User: The site on this target, an Ig-like domain-containing protein from Streptomyces capillispiralis, mixes small side chains with long, charged arginines and glutamates across its strands and loops. How does a nanobody fit such an uneven surface?

Target: MRGVSASGVRAAVLARGTAWGSEVTLELSGVRGPLECTLTAVTSGGAREALLKWKVPAQGWGVPGSSKERLVTMTGTSVTPEDITGYIIATTAGKTLLTLDRADSPG

Starting nanobody: QVQLQESGGGLVQAGGSLRLSCKASGITVRDNEMTWYRQAPGKERELVALITKKDKINTVDSVKGRFTISRDNVQNTVYLEMNNLKPEDTAVYYCNAFLWSTFRSYWGQGTQVTVSS

The predicted pose of the binder on its target:
């Protein structure tokens, strides 16, 4: 799943099926810190599965003045790839930065 | 060598119209995500409008209904049609190409748009 927010936050999230659920890889750019962010999966039943939490440095990623184009990180979950309908990237303060939906993938 | 070159900026009265162009070389506008950004004095650069390789369009709310992004795959050019311009639209407008495979951006030099009241 891939998407871009109106403020230019870009993410790609890949869920690869395993015997125990999924390996979930996040690539993220267009965000400036200092912030703390979360990645949450939305499941077919509407439930939310917390996947990742990370700090964004003040210089950010993929923004003017940053030294890196993107964050690349990975986690595991018991949720299968077919049960994940979307993702939410948000700050720990509760602000949504980007929502990914399987139907809205840009291509 | 990827190059993007903007043109079509200028001075225009409030309520007026402009069309910006972004000529690309080294990449094709057909196969890449193309975006217009703008930067007003003293502010951060902000996304204005985006078109995906599948022609899906995303436009920031403040310009919805007034600005339209499009591309001409034959001329390898991206456009921003700007209608009903307002003084707050005054900025340098930048063309951007984004490559999802590398998360790399390519930027043009920008074109100045000035909207007088």
């Amino acid at each position: 799943m891939r998407g871009v927010s109106a403020s230019g936050v870009r993410a790609a999230v890949l869920a690869r099926g395993t015997a125990w659920g999924s390996e979930v890889t996040l690539e993220l750019s267009g965000v400036r810190g200092p912030l703390e962010c979360t990645l949450t999966a939305v499941t077919s039943g509407g439930a939310r599965e917390a996947l990742l939490k990370w700090k964004v440095p003040a210089q950010g990623w993929g923004v003017p003045g940053s030294s890196k184009e993107r964050l690349v990180t990975m986690t595991g979950t018991s949720v299968t790839p077919e049960d994940i309908t979307g993702y939410i990237i948000a700050t720990t303060a509760g602000k949504t930065l980007l929502t990914l939906d399987r139907a809205d993938s840009p291509g | 060598q990827v190059q993007l070159q903007e043109s079509g900026g200028g001075l225009v009265q409030a309520g007026g119209s402009l069309r910006l162009s972004c000529k690309a070389s080294g990449i094709t506008v057909r196969d890449n995500e193309m975006t217009w950004y703008r930067q007003a004095p003293g502010k951060e650069r902000e996304l204005v409008a985006l078109i995906t390789k599948k022609d899906k369009i995303n436009t920031v709310d403040s310009v919805k209904g007034r600005f339209t992004i499009s591309r001409d795959n034959v001329q390898n050019t991206v456009y921003l049609e700007m209608n009903n311009l307002k003084p707050e639209d005054t900025a340098v407008y930048y063309c951007n190409a984004f490559l999802w495979s590398t998360f790399r951006s390519y930027w043009g030099q920008g074109t100045q748009v000035t909207v007088s009241s």

Advisor: It has to balance charge pairing with nonpolar packing. All structures and binding outcomes here are computer predictions, not measurements. Numbering is sequential along each chain, without an antibody scheme, and each round is compared with the reference, the best design so far.

User: What does the mutation E33D in CDR1 do?

Advisor: Predicted affinity is about the same. The shorter acid keeps the salt bridge to target R10, although binder R104 loses its bridge to target E69. The starting design remains the reference.

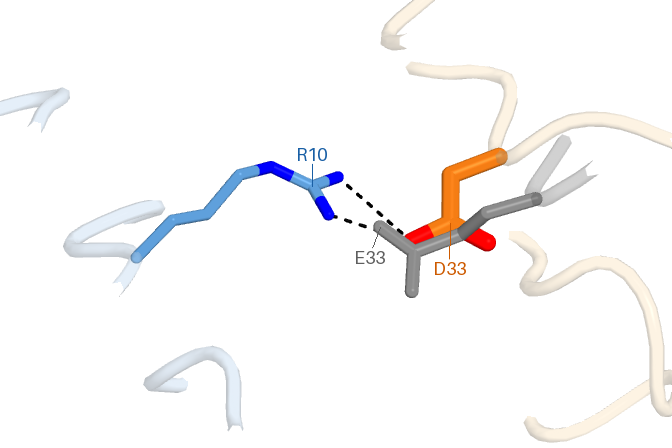
E33D beside target R10, with the old side chain gray, the new one orange and target residues blue. Only one of the repeated predictions is pictured each time, with dashes for its possible hydrogen bonds; only those that persist from model to model count as bonds in the text.

User: And F103I in CDR3?

Advisor: Predicted affinity is lower. The phenylalanine lies against target A11, A12, E27, L28, S29 and R70, while isoleucine yields no reliable binding arrangement. A branched chain probably cannot cover that patch as a flat ring does.

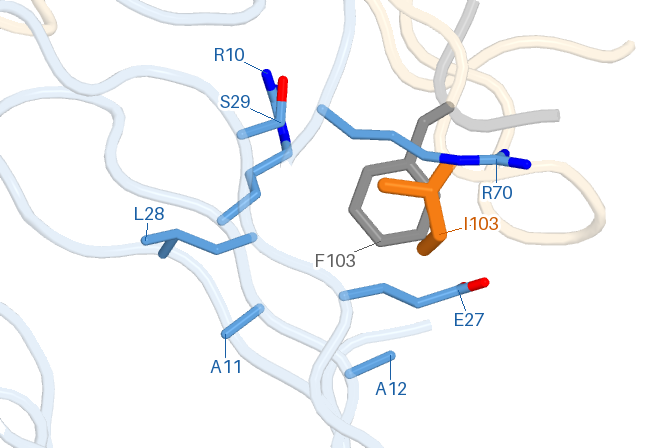
F103I among target R10, A11, A12, E27, L28, S29 and R70.

User: What about S105Q, also in CDR3?

Advisor: It raises predicted affinity. Serine only grazes target E69, whereas the longer glutamine hydrogen-bonds to the backbone of target G62. That apparently outweighs losing the salt bridge from binder R104 to target E69. S105Q joins the reference.

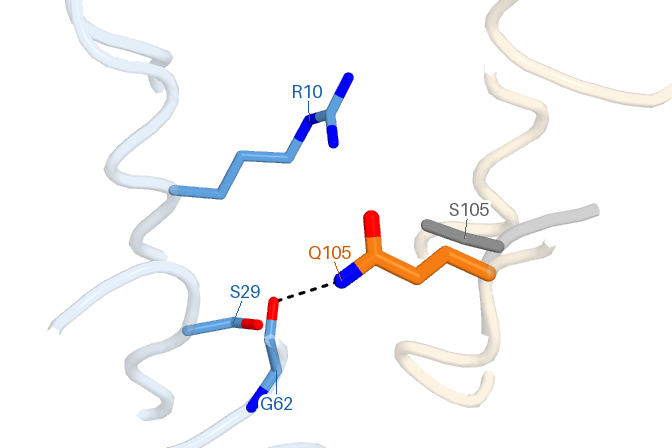
S105Q with target R10, S29 and G62.

User: How does F98Y in CDR3 fare?

Advisor: Predicted affinity falls sharply. The phenylalanine rests on target R10, and adding a hydroxyl leaves no dependable model of the complex. There may be no room or hydrogen-bond partner for it.

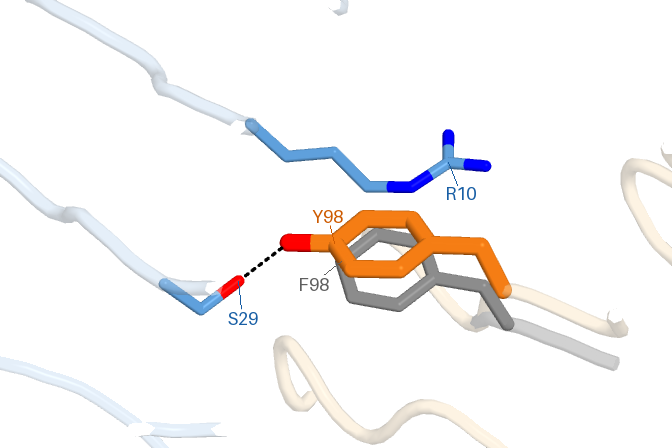
F98Y near target R10 and S29.

User: What happens with F103D?

Advisor: Predicted affinity is far lower, and the nanobody's placement becomes uncertain. Aspartate removes the ring covering target A12, E27, L28, S29 and R70. It may also repel target E27, which could explain why it costs more than isoleucine.

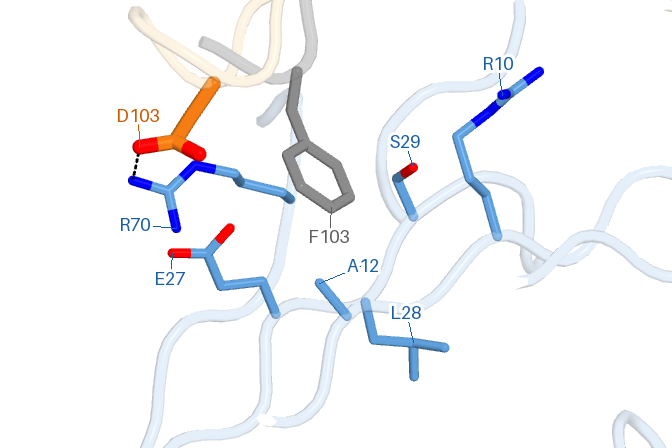
F103D among target R10, A12, E27, L28, S29 and R70.

User: And N96K, at the base of CDR3?

Advisor: This brings a large drop in predicted affinity. Asparagine just brushes target R10, and lysine gives no credible complex. A longer, positive side chain plausibly crowds and repels that arginine.

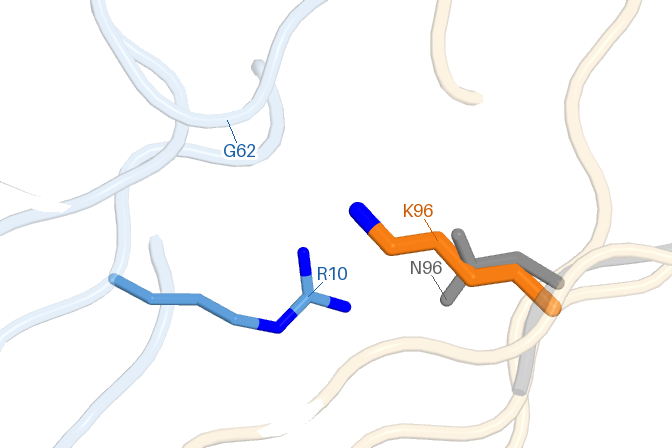
N96K with target R10 and G62.

User: What does E33W do?

Advisor: It lowers predicted affinity. Tryptophan trades the salt bridge with target R10 for packing against target R2, G3, P106 and G107. Other contacts appear, but binder W100 loses target G3 and R10, suggesting that the two bulky rings compete for space.

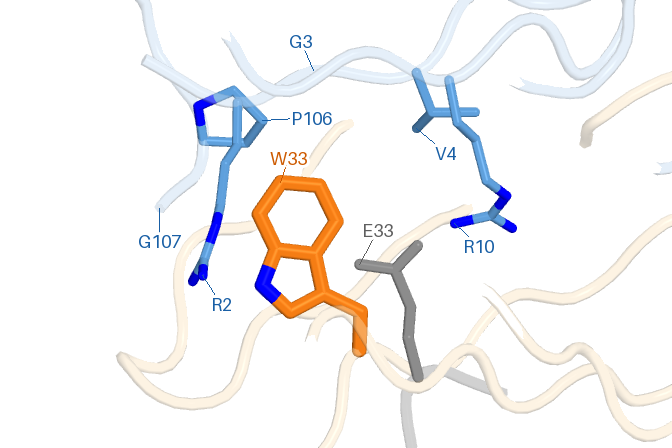
E33W among target R2, G3, V4, R10, P106 and G107.

User: How about T52S in CDR2?

Advisor: Predicted affinity hardly moves, so the reference stands. Removing threonine's methyl gives up contact with target G107, while binder N96 gains a hydrogen bond to target R10. These changes may be minor or may cancel.

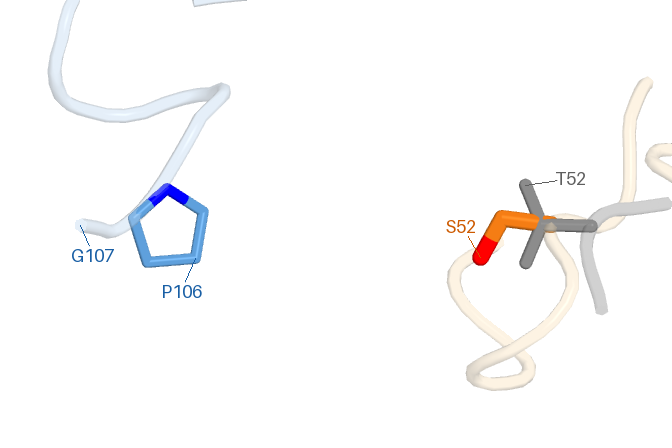
T52S near target P106 and G107.

User: And F98V?

Advisor: Predicted affinity is much lower. Valine removes the ring lying on target R10, and no trustworthy pose emerges. Together with tyrosine, this suggests a need for both phenylalanine's broad face and its nonpolar tip.

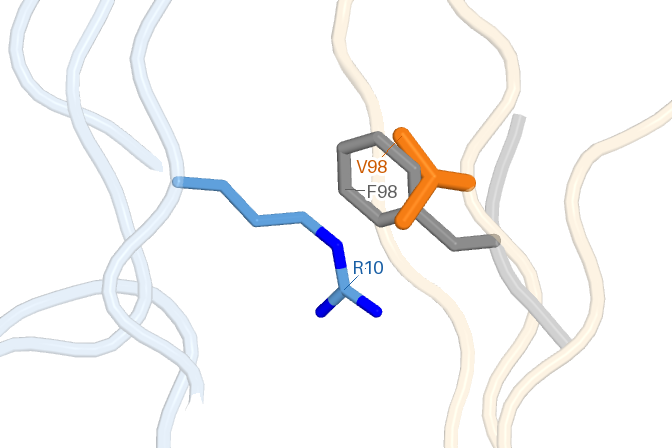
F98V beside target R10.

User: What about E33D/K56N, spanning CDR1 and CDR2?

Advisor: The pair has lower predicted affinity. Aspartate retains the bridge to target R10, but asparagine lacks lysine's hydrogen bond to the backbone of target S105. Despite gains elsewhere in CDR3, binder W100 also loses target R10 and A12. E33D was neutral on an earlier reference, which casts suspicion on K56N without isolating it.

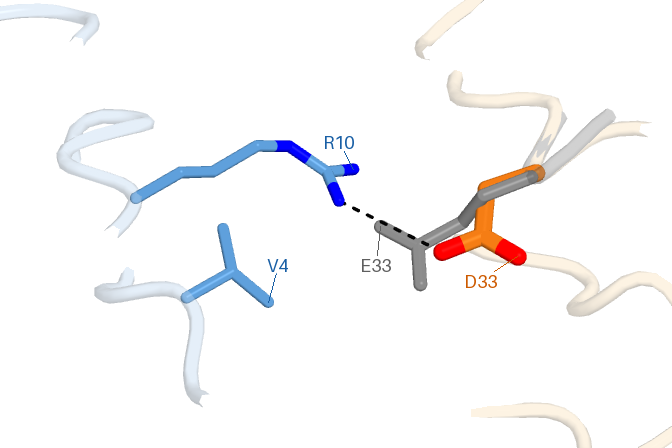
E33D with target V4 and R10.

User: How does the round with W100Y/Q105S in CDR3 go?

Advisor: Predicted affinity drops steeply, with no reliable complex. The tryptophan spans target R2, G3, R10, A11 and A12, and the glutamine bonds to target G62. Both replacements are smaller and may fall short, but their effects cannot be separated.

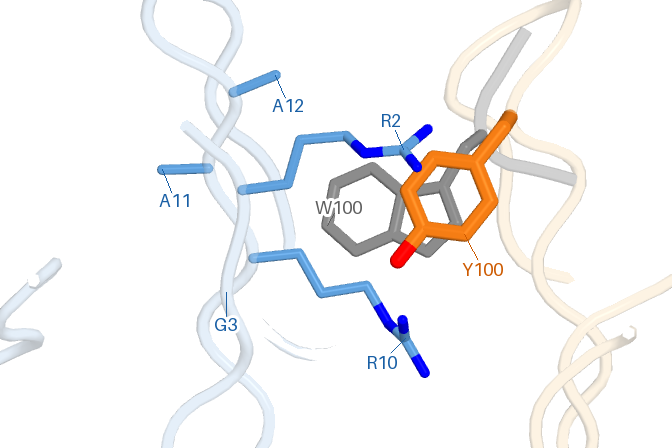
W100Y among target R2, G3, R10, A11 and A12.

User: What does E33L do?

Advisor: Predicted affinity is higher, and E33L is carried forward. Leucine gives up the salt bridge and packs against target V4 and R10. The nanobody shifts, bringing its N58 onto target A6 and its F103 onto target A11, while its T35 loses a hydrogen bond to target R10 and its W100 leaves target A12. Moderate nonpolar bulk seems to suit this spot better than an acid or a large ring.

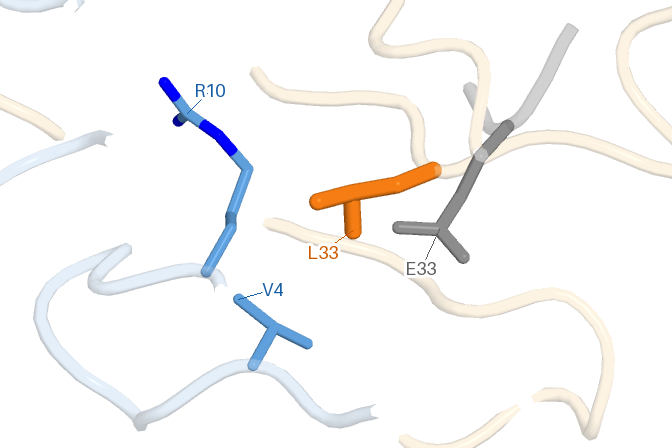
E33L beside target V4 and R10.

User: And L50H/T102I, in CDR2 and CDR3?

Advisor: Together they raise predicted affinity, and both enter the reference. Leucine only skims target V4, S5, A6 and G8, whereas histidine's ring settles against V4 and A6. At binder position 102, a glancing contact with target R70 becomes a backbone hydrogen bond, perhaps through a change in how the loop sits. Either mutation, or both, could be responsible.

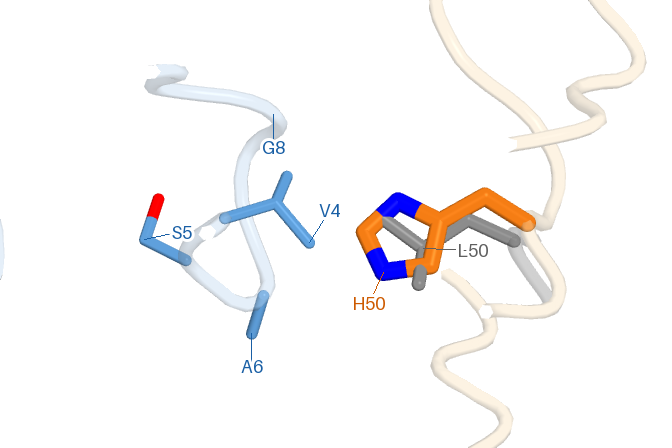
L50H with target V4, S5, A6 and G8.

User: What about W100M/F103Q?

Advisor: Predicted affinity is far lower, and no convincing pose remains. Flexible chains replace two rings that both touch target R10 and cover the strands around it. Lost aromatic packing is the likely cause, though each mutation's share is unknown.

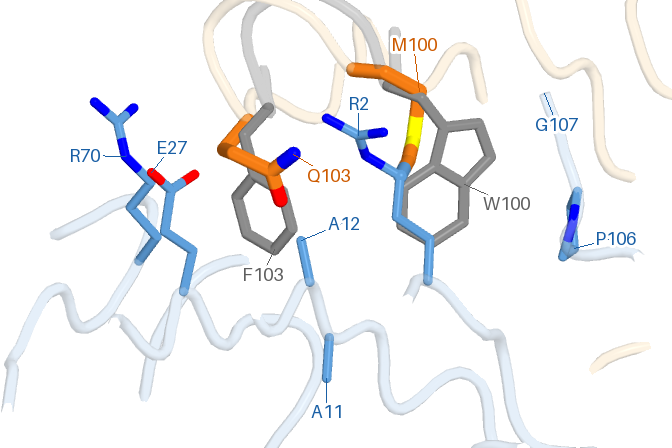
W100M/F103Q among target R2, A11, A12, E27, R70, P106 and G107.

User: How does K54S/Q105S, in CDR2 and CDR3, compare?

Advisor: Its predicted affinity is lower. Binder position 54 lets go of target P106, and position 105 exchanges hydrogen bonds to target G62 and E69 for a faint contact with R10. Serine may be too short at either position.

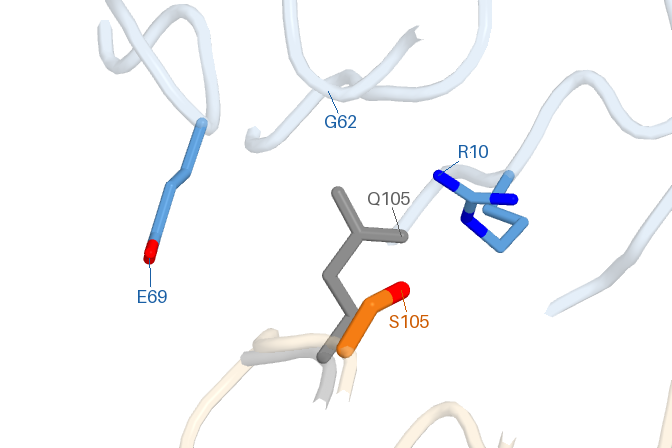
Q105S near target R10, G62 and E69.

User: And K54M/W100I?

Advisor: A large loss of predicted affinity follows, with no dependable placement. In the reference, the lysine touches target P106 and the tryptophan covers target R2, G3 and R10. Removing the ring is a plausible cause, but this pair does not isolate it.

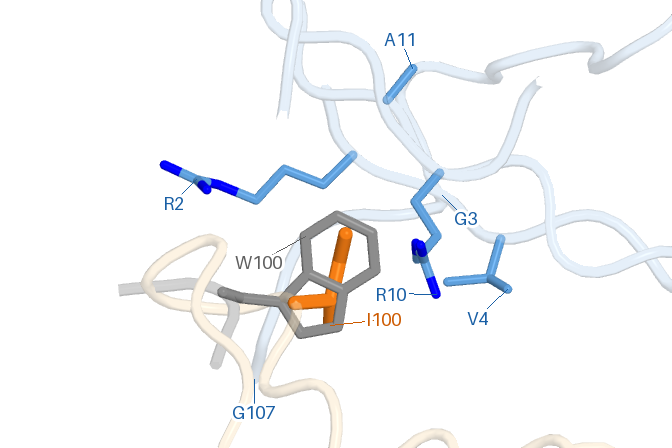
W100I among target R2, G3, V4, R10, A11 and G107.

User: What does D55G in CDR2 do?

Advisor: Predicted affinity is essentially unchanged, and the reference stays. Neither residue makes lasting contact with the target, which may explain the tolerance. Binder F103 loses its contact with target R10 at no evident cost.

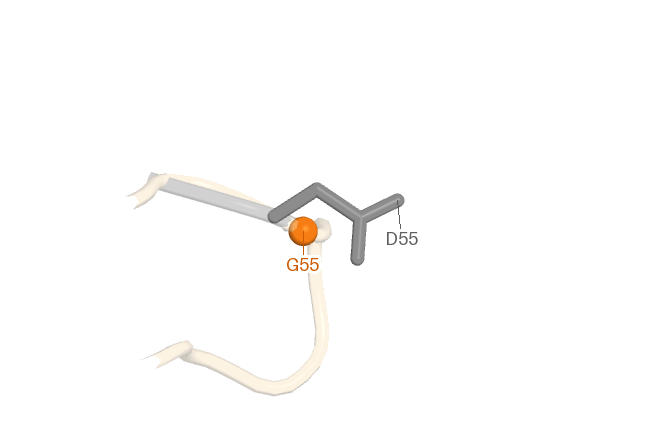
D55G, with no target residue close enough to be drawn.

User: And W100V?

Advisor: Predicted affinity is much lower, and the complex cannot be modelled with confidence. This time the loss belongs to position 100 alone. Valine is probably too small to replace an indole that stretches over target G3 and meets the arginines R2 and R10.

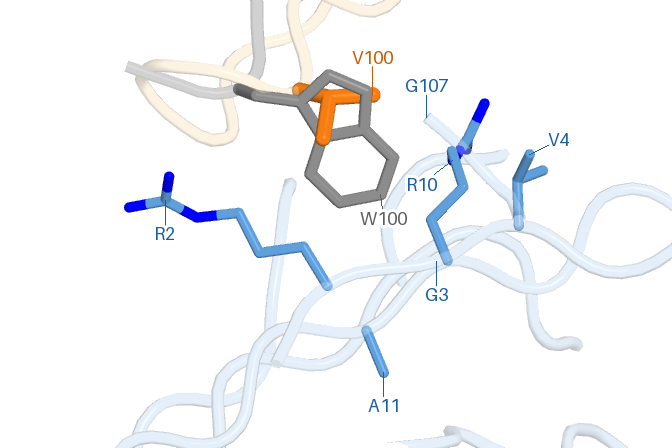
W100V among target R2, G3, V4, R10, A11 and G107.

User: Which design is best overall?

Advisor: The one carrying E33L/L50H/T102I/S105Q. Its predicted affinity is far higher than the starting design's, and its interface is modelled with confidence.

Final nanobody: QVQLQESGGGLVQAGGSLRLSCKASGITVRDNLMTWYRQAPGKERELVAHITKKDKINTVDSVKGRFTISRDNVQNTVYLEMNNLKPEDTAVYYCNAFLWSIFRQYWGQGTQVTVSS

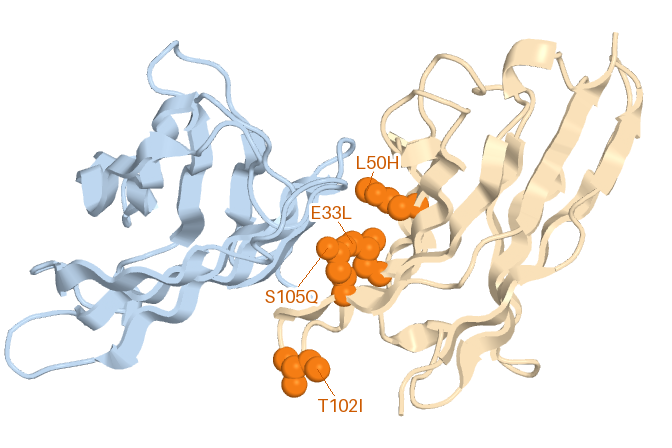
The whole final complex, with the target pale blue, the binder pale orange and side chains that differ from the start as orange spheres.

User: What does this target want from a binder?

Advisor: The predictions favor an aromatic CDR3 core: F98 on target R10, W100 across target R2, G3 and R10, and F103 over the patch around target A12 and L28. Flat rings can lie close to small residues and stack against arginine, which may explain the preference.

Around that core, they favor a medium-sized nonpolar residue, leucine, at binder position 33, and a glutamine at 105 long enough to hydrogen-bond to target G62 and E69. Binder H50 and I102 are favored as a pair, while positions 52 and 55 tolerate the smaller residues tried.

They argue against replacing the core rings, even with tyrosine at binder position 98, and against lysine at 96, tryptophan at 33 or aspartate at 103. Near target R10, well-fitted packing appears to matter more than a salt bridge.